User: What is the target, and where does this nanobody sit on it?

Target: MNPNSNETLENLAVSSLAQCLLRISRVSPGTWRVLGVKVSAGTVTDAVKQHDFKNSAAAVYFNLPDASPLAAIMLFDPKDMVCISKCFTGHSFPRGPAITPADEVMLTELGNIVLNALMNGFLNALKKCVLPAVPQMVEGDMRRLTGELGKIVNPNQGFRIITAALALQCDDSVAMSEVMALLPEKIALELELLQPPA

Starting nanobody: QVQLQESGGGLVQPGGSLRLSCIASGRTFGVFTMGWFRQVPGKERTFVSGILVGYGYKYYVNSVKGRFTISRDRAKNTVYLQMNSLKPEDTAVYYCAAYDASTMKYYWGQGTQVTVSS

Predicted structure:
Amino acid sequence: MNPNSNETLENLAVSSLAQCLLRISRVSPGTWRVLGVKVSAGTVTDAVKQHDFKNSAAAVYFNLPDASPLAAIMLFDPKDMVCISKCFTGHSFPRGPAITPADEVMLTELGNIVLNALMNGFLNALKKCVLPAVPQMVEGDMRRLTGELGKIVNPNQGFRIITAALALQCDDSVAMSEVMALLPEKIALELELLQPPA
Amino acid sequence: QVQLQESGGGLVQPGGSLRLSCIASGRTFGVFTMGWFRQVPGKERTFVSGILVGYGYKYYVNSVKGRFTISRDRAKNTVYLQMNSLKPEDTAVYYCAAYDASTMKYYWGQGTQVTVSS
């Protein structure tokens, strides 16, 4: 394994996400940005526990079942729904603490844009044909989320995990989100081979 | 630990310009972005502009687009905010911020006052 190859995975994620968020920022009220990207290894549980579960989480996710099982996950804090709604739609509504059906639609649309941009960045670099995936959504604690994600990937499988921290701001409100690509090691190695040895 | 030192604040008339500087020192290897937030008394700190220091992507809140320009000097670990066409609404304490991707945490400077008044 070539340890310099984390730079390749990081570069692809930065390129796809930064451009996607710049486009969202031009057509929505919010300012959307990448704060940082890191590459790690672990299971789906290791990926989701990077989120602060003080208030549970809302997860928007999919896998690509026709290829090696790749997964993409976007995590939100339910307390941030007012800020996310302002940033994405320009509106916020009076609401209780729970994720509403309107919140689910909004988060699914946002995840569809962001997660497909991220995954297309990796798969287009491999020149693979990629069909758009439609995300699913779940809200809950870490046990609930890992249980649901265990239905789309083997919960004991190791992945190369690319994690991006995102920030969004509208007016005085700021929200954070984590976006993750879970790449099977074989796929991560294929991407790493696109860069010649130093 | 990352240490941030701002400079360049001051008093300026409406329509004037200022250039803020922020030098990062210490353990900066994990710093992925640097940028500027501002705070008006009694309100929360809000994002103004940021840059991915290794990649050069730049971000601005809508209220400063076309007036403010963020830039970096990678050799000096320094980020600049050129603030043109300043308005009284830009009056605030400006904080430099650095985001460390490995810890997923911000580091903050002590702030520099910008005052725009006639």

Advisor: It is a CheC-like domain-containing protein from unclassified Elusimicrobiota, possibly a single domain of it. The site mainly spans a helix, around target E10 to S25, and neighboring strands, including T31 to K38. Numbering is sequential along each chain, without antibody conventions. All structures and outcomes here are computed from predicted interfaces, not measured.

User: How does nanobody Y99->M, in CDR3, fare?

Advisor: It is far inferior to the start by the score. Y99 rests against target L35, G36 and A165, while the mutant has no reliable pose. Flexible methionine probably cannot replace the ring's broad surface.

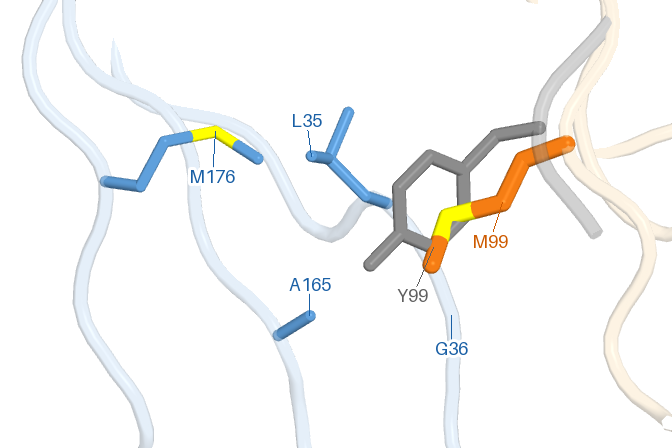
Y99->M overlaid on the earlier pose near target L35, G36 and A165, with the old side chain gray, the new orange and target residues blue. In every panel, a dashed line is a polar contact in that particular model; a bond that most other predictions lack is treated as absent in the text.

User: And T33->L in CDR1?

Advisor: This underperforms badly in silico. T33 touches target L35 and hydrogen-bonds to its backbone. Leucine lacks the hydroxyl, which may explain why no convincing complex emerges.

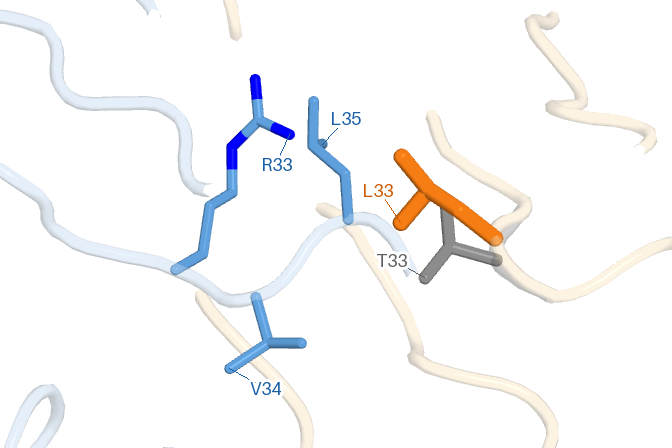
T33->L on the earlier pose, beside target R33, V34 and L35.

User: What about A101->S in CDR3?

Advisor: By the score, it is much inferior. A101 lies against target G36, and the mutant's placement is uncertain. A hydroxyl may be unwelcome at this close contact.

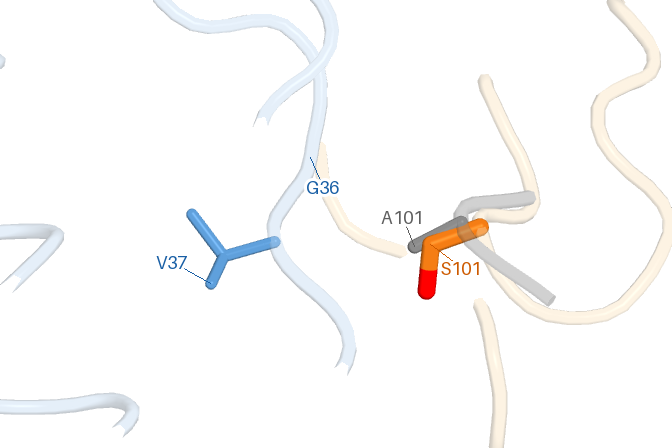
A101->S on the earlier pose, near target G36 and V37.

User: What does Y59->E do in CDR2?

Advisor: It underperforms heavily in silico, with no dependable pose. Y59 leans on target L22 and R33. Glutamate might seem to suit the arginine, but a charge beside the leucine could be costly.

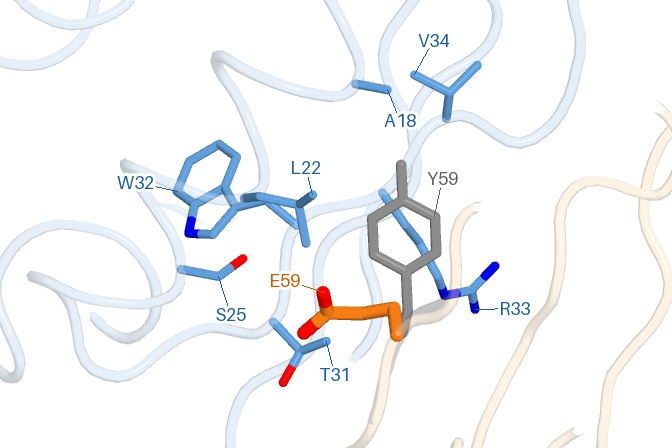
Y59->E on the earlier pose, near target L22, S25 and R33.

User: How about L52->I/Y55->F/A101->R, across CDR2 and CDR3?

Advisor: The trio is far inferior by the score. Originally, L52 grazes target V14 and V34, Y55 hydrogen-bonds to E10 and N11, and A101 meets G36. The mutant cannot be placed reliably. Losing the hydroxyl or crowding in arginine could each contribute.

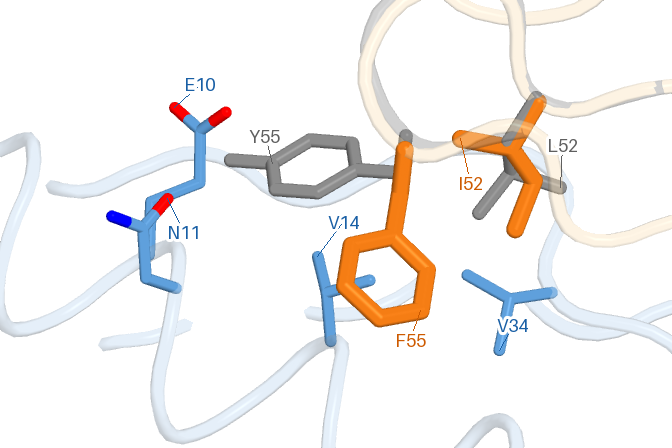
Y55->F and L52->I on the earlier pose, with target E10, N11, V14 and V34.

User: And Y55->W/Y57->L/S102->Y, in the same loops?

Advisor: In silico, it underperforms severely and yields no trustworthy pose. Y55 and Y57 normally cover the target helix around V14, while S102 brushes K38. Reshaping both helix contacts may be disruptive, but no single mutation can be blamed.

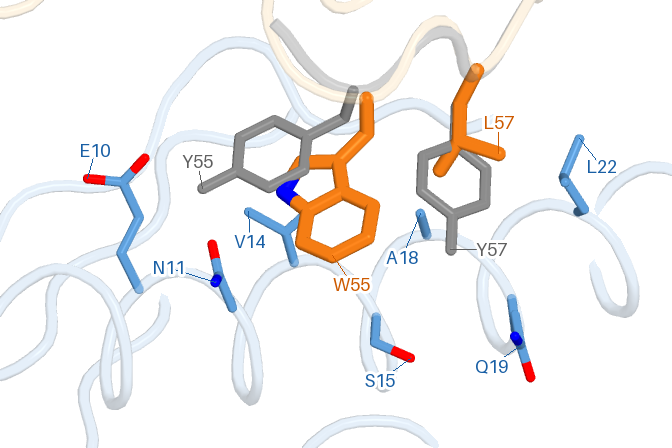
Y55->W and Y57->L on the earlier pose, by target E10, N11, V14 and A18.

User: What happens with Y55->K?

Advisor: The mutant is greatly inferior by the score, and its pose is unresolved. Lysine could in principle pair with target E10, but probably cannot reproduce a rigid ring that covers V14 while holding a hydroxyl toward E10 and N11.

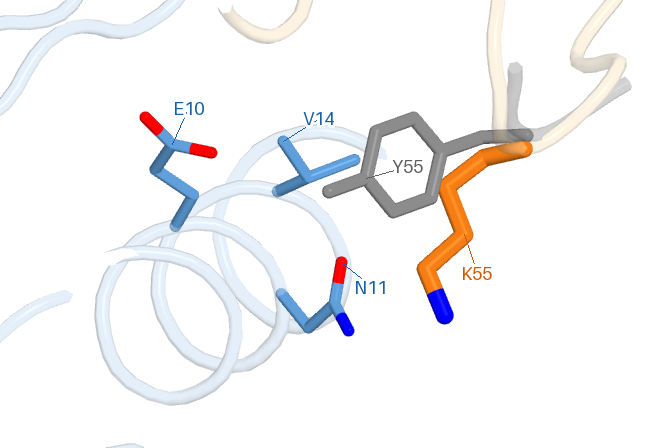
Y55->K with target E10, N11 and V14.

User: What of L52->N/Y59->L/Y106->W, in CDR2 and CDR3?

Advisor: It underperforms the start by a wide margin in silico. The mutations alter L52's light touch on target V34, Y59's contact with L22 and R33, and Y106's hydrogen bond to R33. Without a credible pose, their effects cannot be separated.

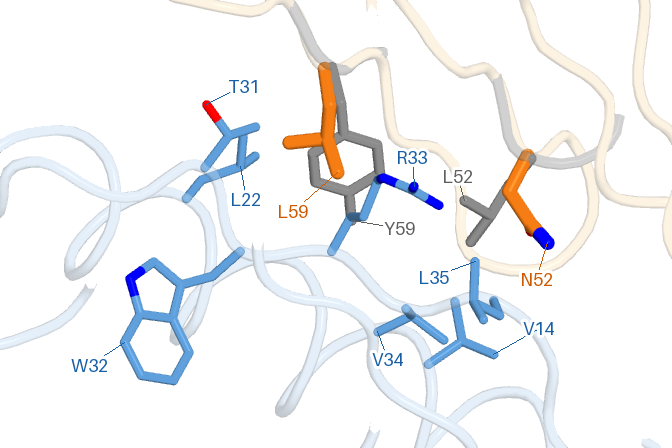
Y59->L and L52->N on the earlier pose, near target L22, R33 and V34.

User: How does S102->D in CDR3 compare?

Advisor: It is superior by the score and becomes the running best. Like serine, aspartate only skims target K38, and nanobody Y59 loses contact with L22. Attraction to the lysine's positive charge is plausible, though no new contact explains the gain.

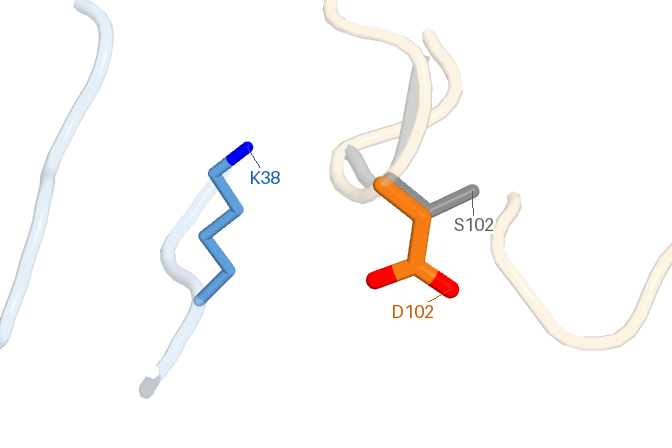
S102->D beside target K38.

User: And adding Y59->Q/A101->V/Y106->F?

Advisor: This outperforms the running best in silico, and all three are carried forward. Q59 keeps the contact with target R33, adds T31, and hydrogen-bonds to S25 and the W32 backbone, as suits a neutral amide. V101 reaches beyond G36 to V37 and K38. F106 stays on L35 but gives up the bond to R33. Nanobody Y57 also picks up S15. The credit belongs to the set.

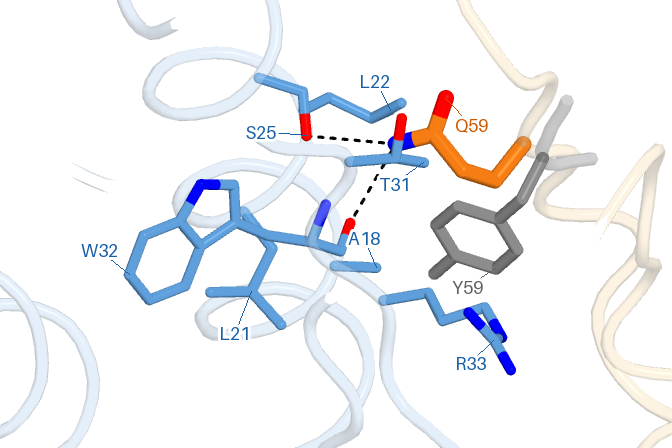
Y59->Q among target S25, T31, W32 and R33.

User: What about L52->H in CDR2?

Advisor: It is inferior to the running best by the score. Histidine keeps leucine's contact with target V34 and adds a hydrogen bond to its backbone. However, Y55 loses its bond to target N11, and Q59 lets go of S25 and T31, suggesting that the new bond unsettles its neighbors.

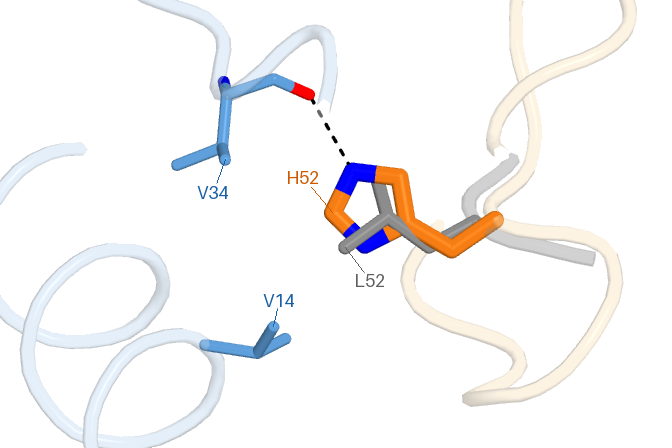
L52->H near target V14 and V34.

User: And G54->N, in that loop too?

Advisor: The two designs are about level by the score, so the running best stands. Neither residue touches the target consistently, which probably explains the tolerance.

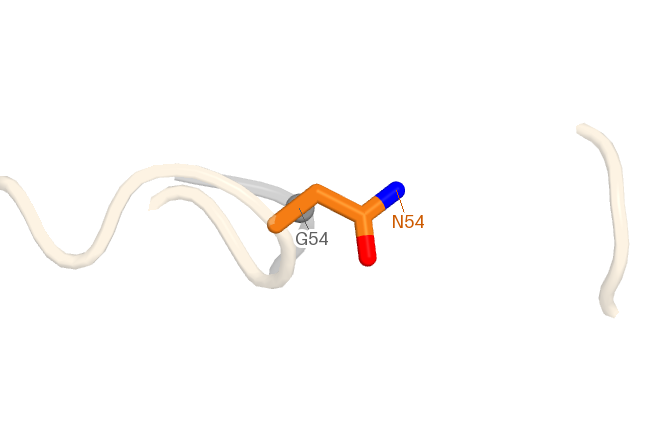
G54->N, with no target residue close enough to draw.

User: What does T33->V do?

Advisor: It underperforms sharply in silico. Valine has threonine's shape and touches target L35, but cannot hydrogen-bond to its backbone. Nanobody Q59 also loses S25, T31 and W32. Taken with the leucine mutant, this points to the hydroxyl as an anchor.

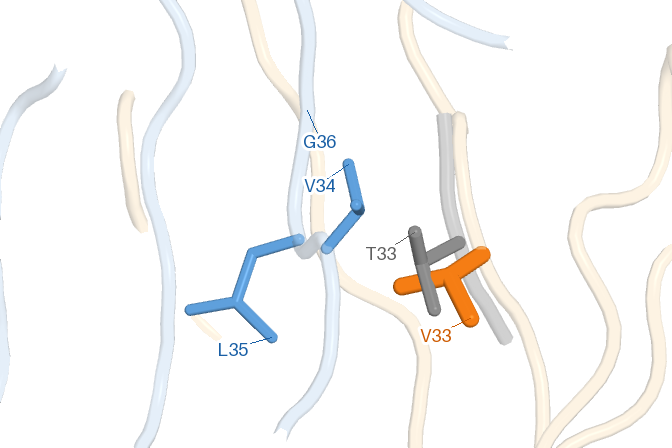
T33->V against target V34, L35 and G36.

User: How does Y57->F in CDR2 fare?

Advisor: By the score, it is inferior to the running best. The ring still covers target V14 and A18 but no longer meets S15, so the hydroxyl seems to extend its reach along the helix.

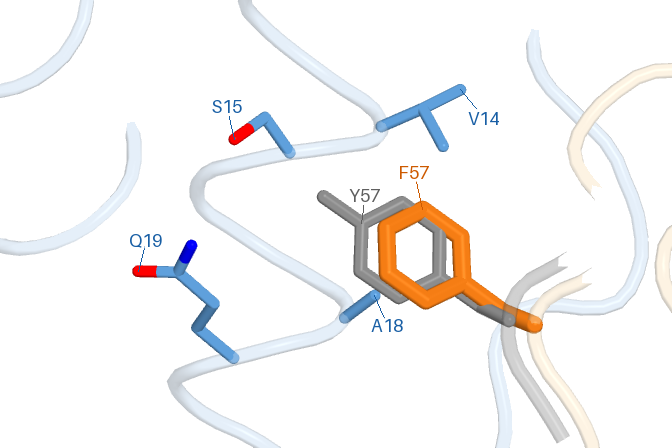
Y57->F by target V14, S15 and A18.

User: And its neighbor, K58->L?

Advisor: That underperforms in silico. K58 only grazes target L22, and leucine makes no lasting contact. Yet Y57 loses target S15, and Q59 loses S25 and T31, so the lysine may help position the residues on either side.

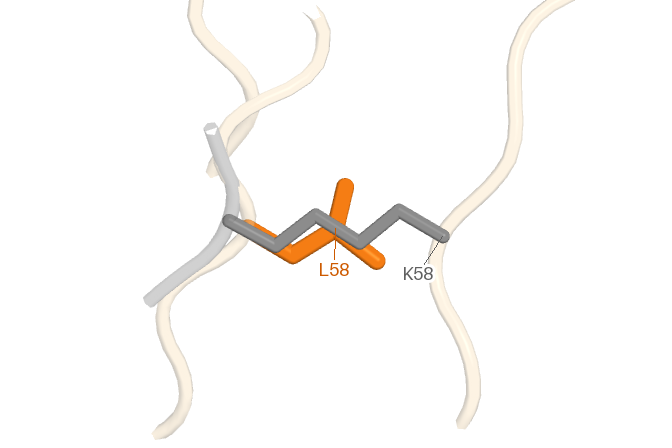
K58->L, with no target residue near enough to show.

User: What about F32->Y/Y99->W/V101->P, in CDR1 and CDR3?

Advisor: The combination is far inferior by the score. F32 nestles among target E10, V14, G36 and V37, whereas tyrosine just brushes L35 and G36. W99 trades G36 for M176, and P101 retains only K38. The nanobody shifts, gaining backbone bonds through V31 and T33 but separating Y55 from target E10. Larger rings or the rigid proline could be responsible.

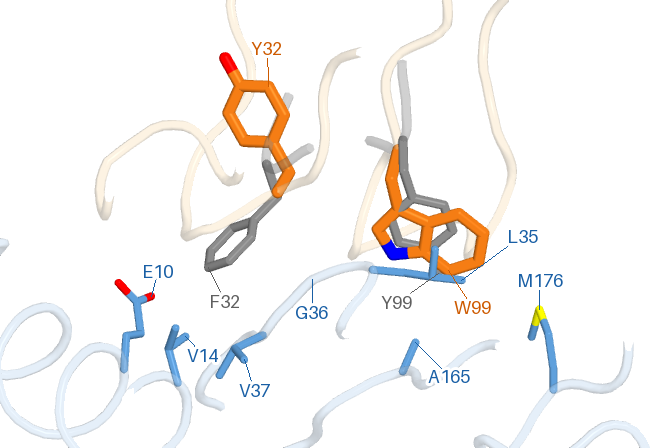
Y99->W and F32->Y near target V14, L35, G36 and M176.

User: How does M104->R in CDR3 do?

Advisor: It outperforms the running best in silico and replaces it. Methionine makes only glancing contact with target K38 and Q50, while arginine forms a salt bridge with E178. Nanobody D102 now bridges to K38 as well, although Y99 loses G36. Matching both charges probably accounts for the gain.

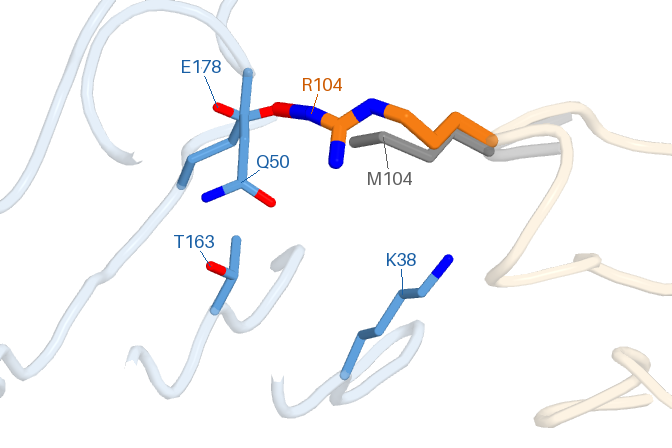
M104->R with target K38, Q50 and E178.

User: And Y55->F by itself?

Advisor: It is markedly inferior by the score, far below the running best. The ring stays against target N11 and V14, but both hydrogen bonds and the E10 contact vanish. Nanobody F32 also loses E10, while Y99 regains G36. The hydroxyl appears to secure this end of the helix.

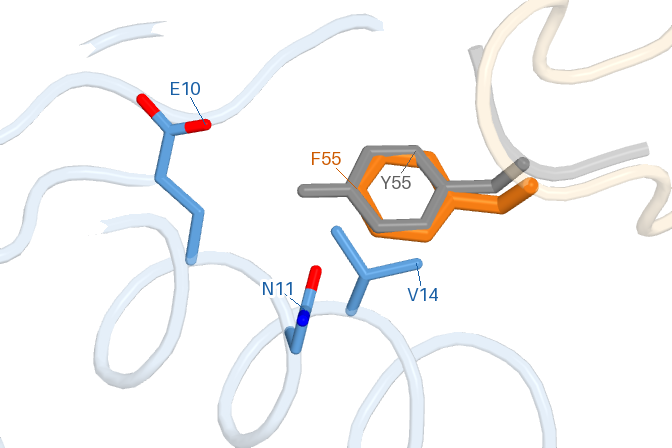
Y55->F beside target E10, N11 and V14.

User: Which design is best overall?

Advisor: The one carrying Y59->Q/A101->V/S102->D/M104->R/Y106->F. It far outperforms the start in silico, with a confidently predicted interface.

Final nanobody: QVQLQESGGGLVQPGGSLRLSCIASGRTFGVFTMGWFRQVPGKERTFVSGILVGYGYKQYVNSVKGRFTISRDRAKNTVYLQMNSLKPEDTAVYYCAAYDVDTRKFYWGQGTQVTVSS

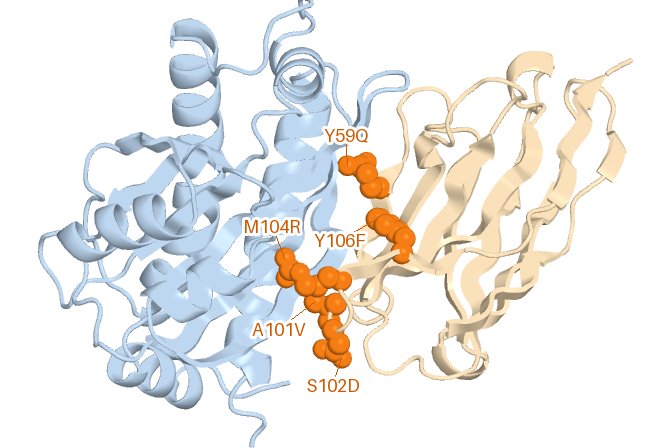
The final complex, with the target pale blue, the nanobody pale orange and side chains that differ from the start as orange spheres.

User: So what does this target want from a binder?

Advisor: The predictions favor two hydroxyl anchors: nanobody Y55 toward target E10 and N11, and T33 toward the L35 backbone. Around them, they favor rings, with F32 by target V14 and V37, Y57 along the helix, and Y99 over L35 and A165. Framework T46 and F47, never mutated, meet target D172 and the T31/R33 patch, respectively.

In CDR3, they favor complementary charges: D102 for target K38 and R104 for E178. Neutral, polar Q59 and nonpolar V101 and F106 are supported as a group.

They disfavor removing the hydroxyls at nanobody 33, 55 and 57, or introducing methionine at 99, glutamate at 59 or serine at 101. Even lightly engaged L52 and K58 seem worth keeping, since replacing them costs neighboring contacts in the model.